# A minibinder against a DUF1573 domain-containing protein, substitution by substitution

The target is a bacterial DUF1573 domain-containing protein.

Target sequence: MRLFLGILFLFMATGCAAQEEPDQYIWDFGSAKENAILTHEFIFKNNTSQMLTIQNVSTSCGCTISEVKQKILSPGESTTIEVSFNTKGYRGLVEQYVYVNTDDLDNPVLKYIIKAQVNPQASSKPQ

Starting minibinder: SLKEVERLVKIYEKKETILTTLAKETKEMSKNAPPEEKKINEKILKKIEKLQTMNNIDFMIEIAKEMKKPPPSALIYAIQPLA

Modelled complex:
Amino acid sequence: MRLFLGILFLFMATGCAAQEEPDQYIWDFGSAKENAILTHEFIFKNNTSQMLTIQNVSTSCGCTISEVKQKILSPGESTTIEVSFNTKGYRGLVEQYVYVNTDDLDNPVLKYIIKAQVNPQASSKPQ
Amino acid sequence: SLKEVERLVKIYEKKETILTTLAKETKEMSKNAPPEEKKINEKILKKIEKLQTMNNIDFMIEIAKEMKKPPPSALIYAIQPLA
Repeated sequence: MRLFLGILFLFMATGCAAQEEPDQYIWDFGSAKENAILTHEFIFKNNTSQMLTIQNVSTSCGCTISEVKQKILSPGESTTIEVSFNTKGYRGLVEQYVYVNTDDLDNPVLKYIIKAQVNPQASSKPQ
Repeated sequence: SLKEVERLVKIYEKKETILTTLAKETKEMSKNAPPEEKKINEKILKKIEKLQTMNNIDFMIEIAKEMKKPPPSALIYAIQPLA
């Protein structure tokens, strides 16, 4: 029986080296137009062994948080945090932070990051 | 309550890290932002700087006050673990 080494190396060799999901805490919209609404859903998971309550979610003025569907999570449960970013008035590289406040005494705040490159809209005026 | 005091002490123990991180994040959010958001972020940065210069007692009093308010900005939420 020669199963010993094959098991250990399945993780590294088989999947084009990209076995991980995209970063759960950072979302990059890439290139985006000015005056657009960009939307993303982060997955928030209770990784603790206790009930976890999302007390509030806050962000900068350029972002809007939709209603959180489930604020009280059993261990291992997940919910979504929907973020909308209005690019109006932004130009260039943008980094916006979303703070999730919880009743976890050890790690009370979880951060999500929104990134974008906001390009000016082409002028419609004769120049 | 004694639990509230313990939480404030834990925030104080991490005071410099929390304030430095929030200032850095506020500056990043202000980059390439419209002027009205830059003005708001400038006010937040001034508040962070003031908190950094406070003695320990004044800092804990100010944080306790902020923990009781509805959070108007990222600073308040980032240091408001159970508000």

Structures and outcomes here are all computed, not measured: each change in binding reflects how a structure prediction model scores that variant's interface.

## The first loop and the start of helix 2

The first variant carries P to L at position 34, and it is predicted to bind far more weakly than the starting design, which stays the incumbent. P34 sits in the loop between helices 1 and 2, where it rests against the target's G89 and Y90. With leucine, the model settles on no trustworthy placement for the binder, so there are no new contacts to interpret. One plausible reading is that the loop needs proline's stiffness, since leucine is greasy too but far more flexible along the backbone.

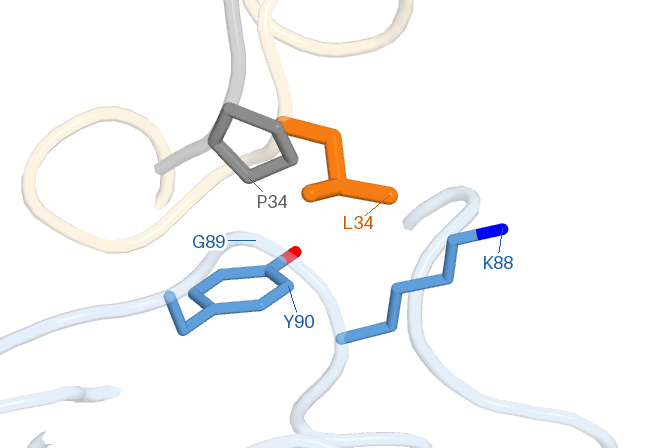
P34L, with the old side chain in gray, the new one in orange and the target's K88, G89 and Y90 in blue; the variant is laid onto the earlier design's pose. These views use one predicted model apiece and draw its polar contacts as dashes; the text follows the consensus of the predictions, so the two can differ.

Next is I to N at position 40, in helix 2, which scores about level with the incumbent and is not carried forward. Both the isoleucine and the asparagine only graze the target's C61. Swapping a greasy side chain for a polar one probably matters little where there is so little contact. Nearby, E37 loses its hydrogen bond to the target's Y90 while E28 gains contact with E95 and Y97, with no net effect on the prediction.

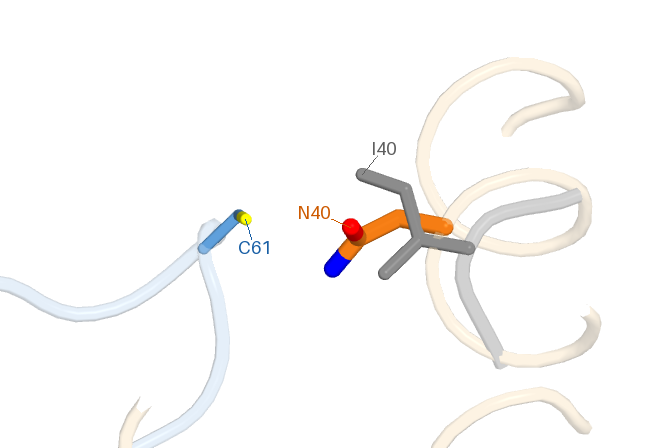
I40N in close-up, with the target's C61.

## Helix 1 along Y97 and K111

M to S at position 29 is predicted to improve binding, and this variant becomes the incumbent. M29 lies on helix 1, with its side chain against the target's Q96 and Y97 and its backbone hydrogen-bonded to Q96. Serine keeps that backbone bond and gives up the greasy contact, but its side chain now hydrogen-bonds to the backbone of the target's S60. That new polar contact may be what pays for the lost packing.

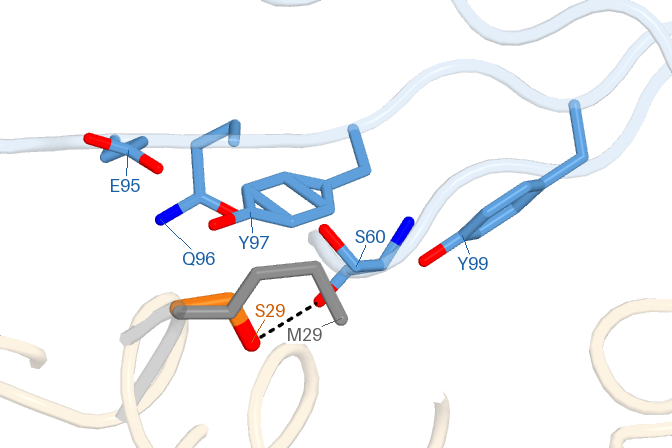
M29S in close-up, with the target's S60, E95, Q96, Y97 and Y99.

On this new incumbent, E to A at position 25 is predicted to impair binding severely, so the glutamate stays. E25, also on helix 1, forms a salt bridge with the target's K111, hydrogen-bonds to Y99 and lies against Y97. Alanine keeps only the contact with Y97. Losing the negative charge opposite a lysine is the likeliest cause, although P71, elsewhere in the binder, also loses its contact with the target's N56.

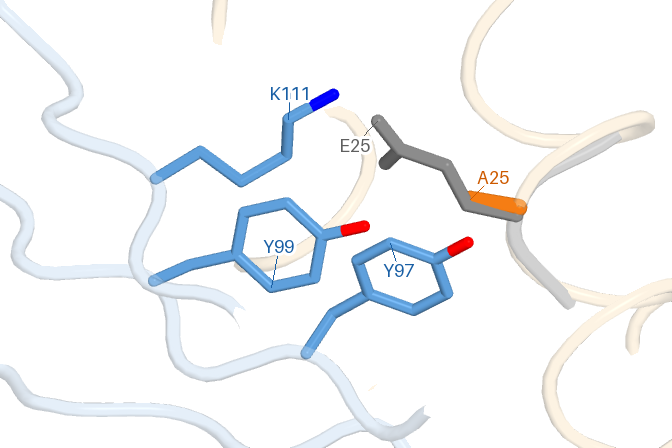
E25A in close-up, with the target's Y97, Y99 and K111.

## Helix 4 and the loop before it

Two substitutions arrive together in the next variant: P to E at position 71, in the loop before helix 4, and P to H at position 81, near that helix's end. The pair ranks higher than the incumbent and replaces it. P71 touches the target's N56, whereas E71 has no lasting contact. P81 packs against P108 and V109; H81 instead reaches Y99, V109 and K111, and its side chain hydrogen-bonds to the backbone of V109.

The whole pose also shifts. The binder's K3 gains a salt bridge with the target's D106, Y77 gains a hydrogen bond to N56, and A78 now meets Y99. In exchange, E25 loses its hydrogen bond to Y99, though its salt bridge with K111 remains. The histidine's contacts are the more suggestive, but nothing here separates the two substitutions, so neither can claim the gain.

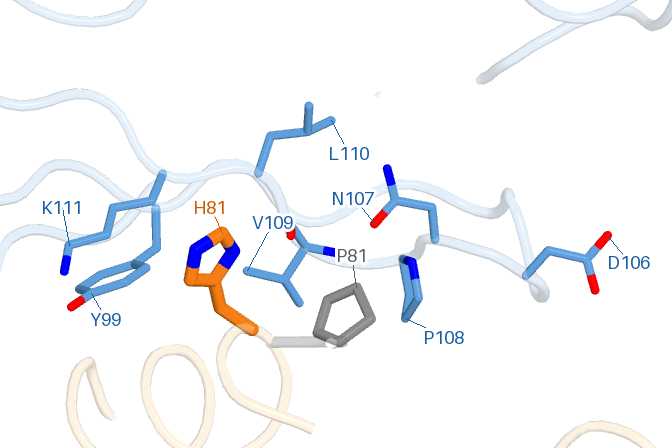
P81H in close-up, with the target's Y99, D106, N107, P108, V109, L110 and K111.

A to M at position 78, on helix 4, scores far below the incumbent and is dropped. Alanine and methionine both pack against the target's Y99, so the list of contacts alone doesn't explain the fall. Size is a reasonable suspect: methionine is much bulkier and may crowd a close approach between the helix and the tyrosine.

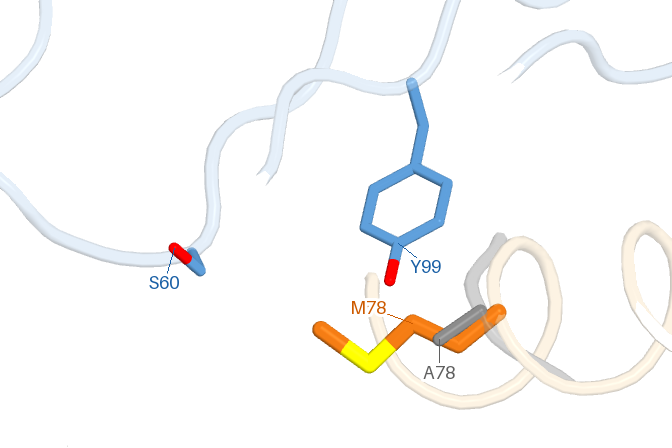
A78M in close-up, with the target's S60 and Y99.

## The first loop, facing G89 to R91

With P to Y at position 34, the variant is predicted to bind far more weakly, and the incumbent stands. Tyrosine leaves G89 and Y90 and lies against the target's R91 instead. Farther away, K3 loses its salt bridge with D106 and R7 its contact with P108, while K10 gains a hydrogen bond to the backbone of L105. An aromatic ring can suit an arginine, but here that contact doesn't make up for the rest, perhaps again because the loop has lost its rigid proline.

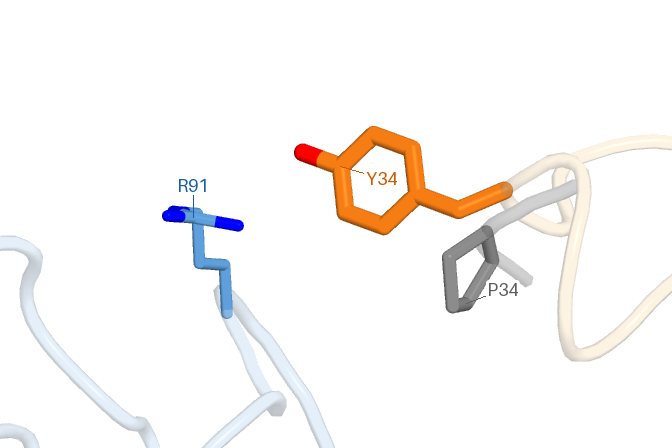
P34Y in close-up, with the target's R91; the old binder is laid onto the new pose.

The same position also takes P to K, and this variant too ranks far below the incumbent, which is kept. Lysine still touches G89 and Y90, and E37 even regains its hydrogen bond to Y90. What disappears is next door: N32 no longer pairs backbone to backbone with the target's R91, and A33 comes away from Y90. Proline may therefore matter less for its own contacts than for holding its neighbors in place.

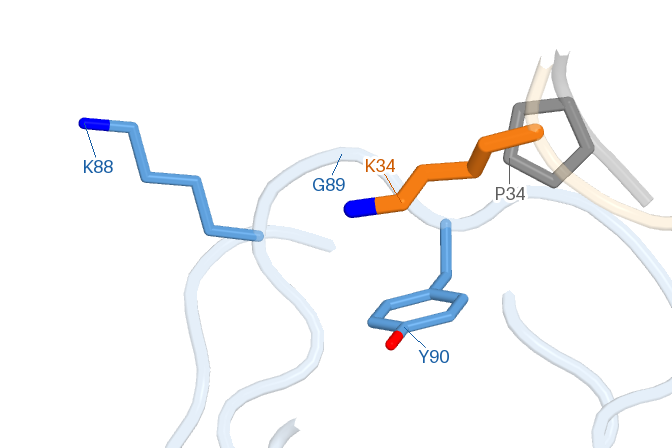
P34K in close-up, with the target's K88, G89 and Y90; the old binder is laid onto the new pose.

## Helices 1 and 2 around S60 and C61

S to M at position 29 reverses an earlier substitution, now in the shifted pose, and it is predicted to bind more tightly, so methionine is carried forward. In this pose S29 has only faint contact with the target's E95 and Y97, and its hydrogen bond to S60 is no longer there. Methionine packs against both S60 and Y97. A longer, greasier side chain probably fills space that serine leaves empty, which makes the best choice at this position depend on how the binder sits.

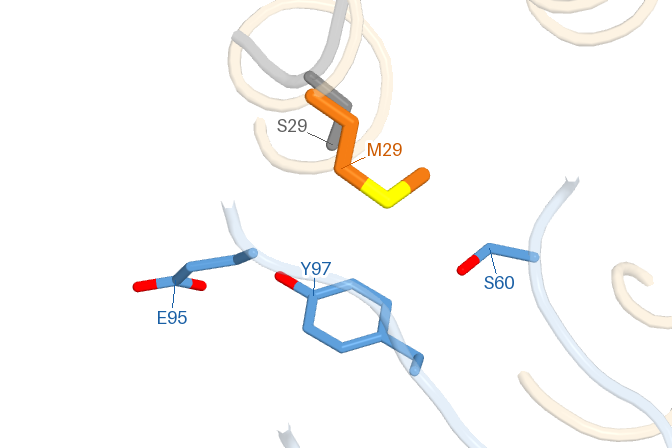
S29M in close-up, with the target's S60, E95 and Y97.

E to F at position 37, on helix 2, leaves the predicted binding about unchanged, and glutamate is kept. E37 packs against the target's C61 alone; phenylalanine spreads over C61, G62, C63 and Y90. The contacts don't explain why so much added surface brings no gain.

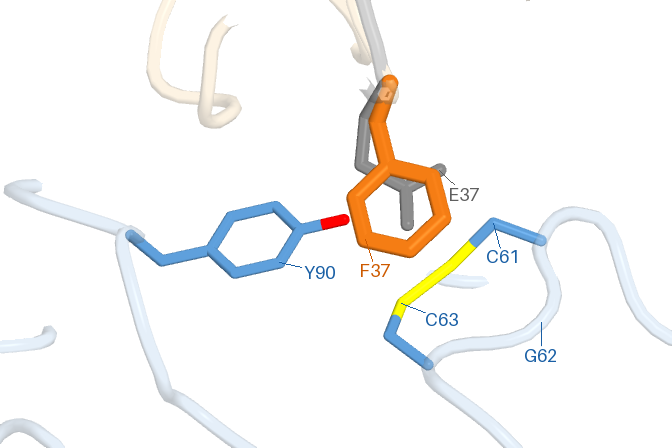
E37F in close-up, with the target's C61, G62, C63 and Y90.

## Helix 4 at N56, helix 1 at K111

Y to V at position 77, on helix 4, ranks on a par with the incumbent, which remains in place. Y77 hydrogen-bonds to the target's N56 and packs against N56, S58, Y99, N101 and V109. Valine is smaller and can't make that side-chain hydrogen bond, and it keeps only Y99 and V109. Such a loss might be expected to cost something, and the contacts don't show why it doesn't.

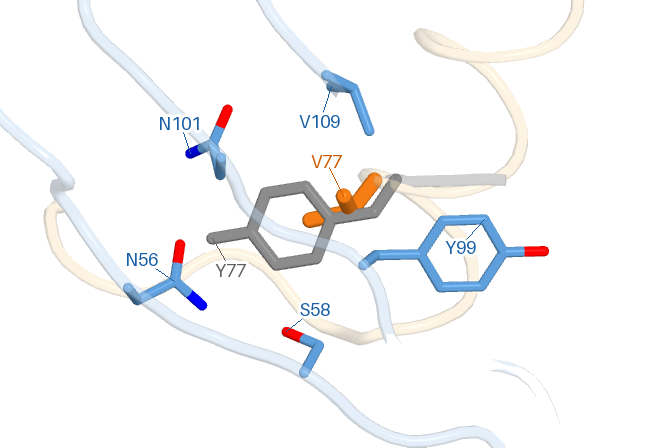
Y77V in close-up, with the target's N56, S58, Y99, N101 and V109.

With E to W at position 25, the variant is predicted to bind more weakly than the incumbent, and glutamate stays. Tryptophan packs against the target's Y97 and K111, so contact is not what is missing. The salt bridge is: a neutral ring cannot replace a negative charge beside a lysine.

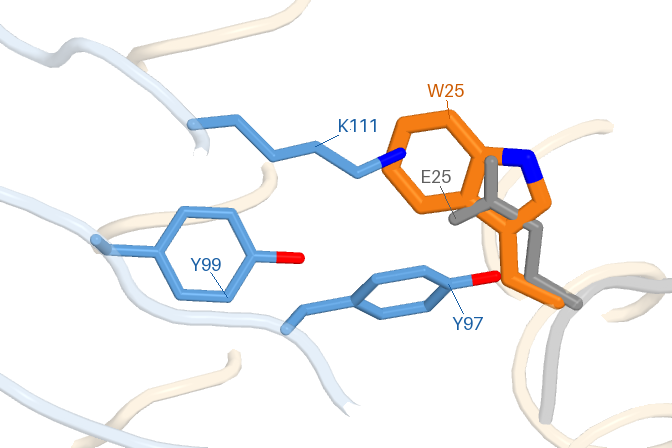
E25W in close-up, with the target's Y97, Y99 and K111.

P to replace E at position 25 also scores below the incumbent and is set aside. Proline only brushes Y97 and loses the salt bridge with K111. The missing charge again fits the result, and proline also tends to disturb a helix.

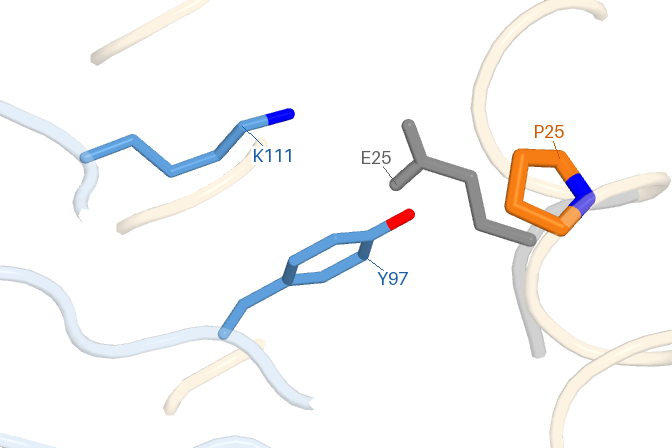
E25P in close-up, with the target's Y97 and K111.

## Helix 4 beside S60 and Y99

A to M at position 74 makes no real difference to the predicted binding, so alanine is kept. A74 only skims the target's S58, T59 and Y99, while methionine packs against T59, S60 and Y99. The extra greasy contact appears to add little at this spot.

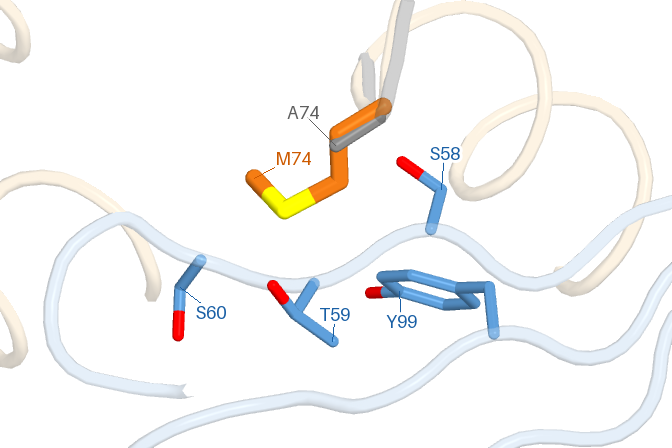
A74M in close-up, with the target's S58, T59, S60 and Y99.

One turn along, A to F at position 78 is predicted to impair binding badly, and the incumbent holds. Phenylalanine keeps the contact with Y99 and adds S60, while Q80 comes away from V109. More contact with a far poorer score again suggests that a large side chain is too big here.

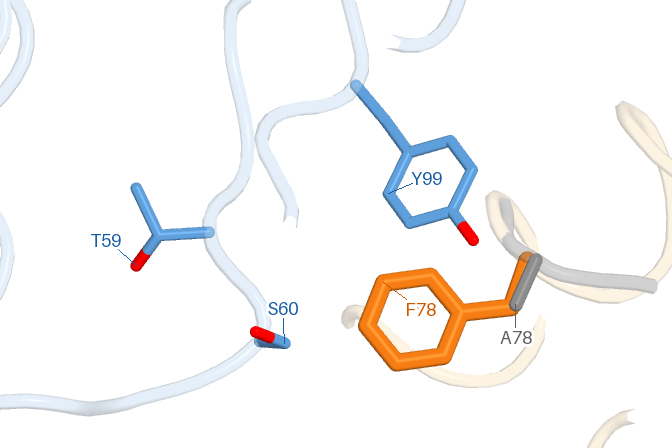
A78F in close-up, with the target's T59, S60 and Y99.

A to P at position 74 comes out about even with the incumbent, which is not replaced. Proline packs against T59 alone. It often disrupts helices, yet no penalty shows in the prediction, and the contacts don't say why.

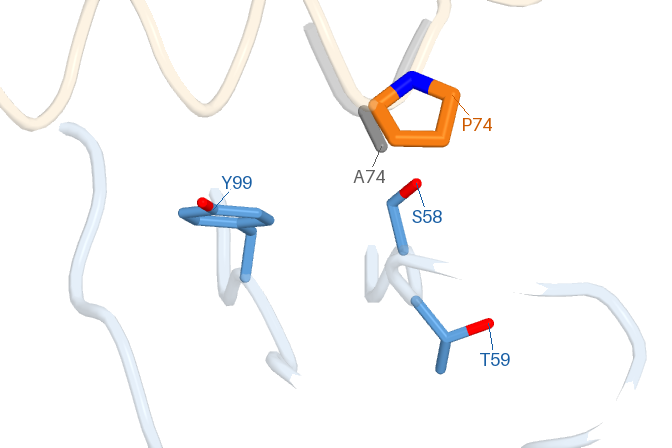
A74P in close-up, with the target's S58, T59 and Y99.

The overall best is therefore the variant with methionine back at position 29. It differs from the starting design only by P71E and P81H, and it is predicted to bind far more tightly.

Final design: SLKEVERLVKIYEKKETILTTLAKETKEMSKNAPPEEKKINEKILKKIEKLQTMNNIDFMIEIAKEMKKPEPSALIYAIQHLA

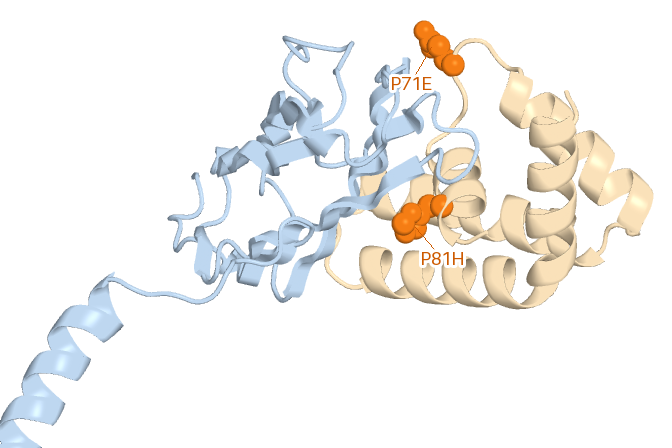
The whole final complex, with the target in pale blue, the binder in pale orange and the side chains that differ from the start as orange spheres.

## What this target wants from a binder

The predictions favor a negative charge at position 25, facing the target's K111: alanine, tryptophan and proline all lose the salt bridge and all score lower. They favor proline at position 34, by G89 and Y90, where greasy, aromatic and positively charged replacements all fare far worse. They also favor a small residue at position 78, against Y99; avoid bulky ones such as methionine or phenylalanine.

Position 29 depends on the pose. Serine is preferred in the original one and methionine in the shifted one, over S60 and Y97, so it is worth retesting whenever the binder moves. Near V109 and K111, a histidine at position 81 that can hydrogen-bond to the target's backbone looks promising, but it was only tried together with P71E, so its own share is unknown.

Positions 37, 40, 74 and 77 tolerate the substitutions tried, which leaves them open to change for other reasons. The broader lesson is that added contact is a poor guide by itself: here, matching charge, fitting size and a well-held loop appear to count for more.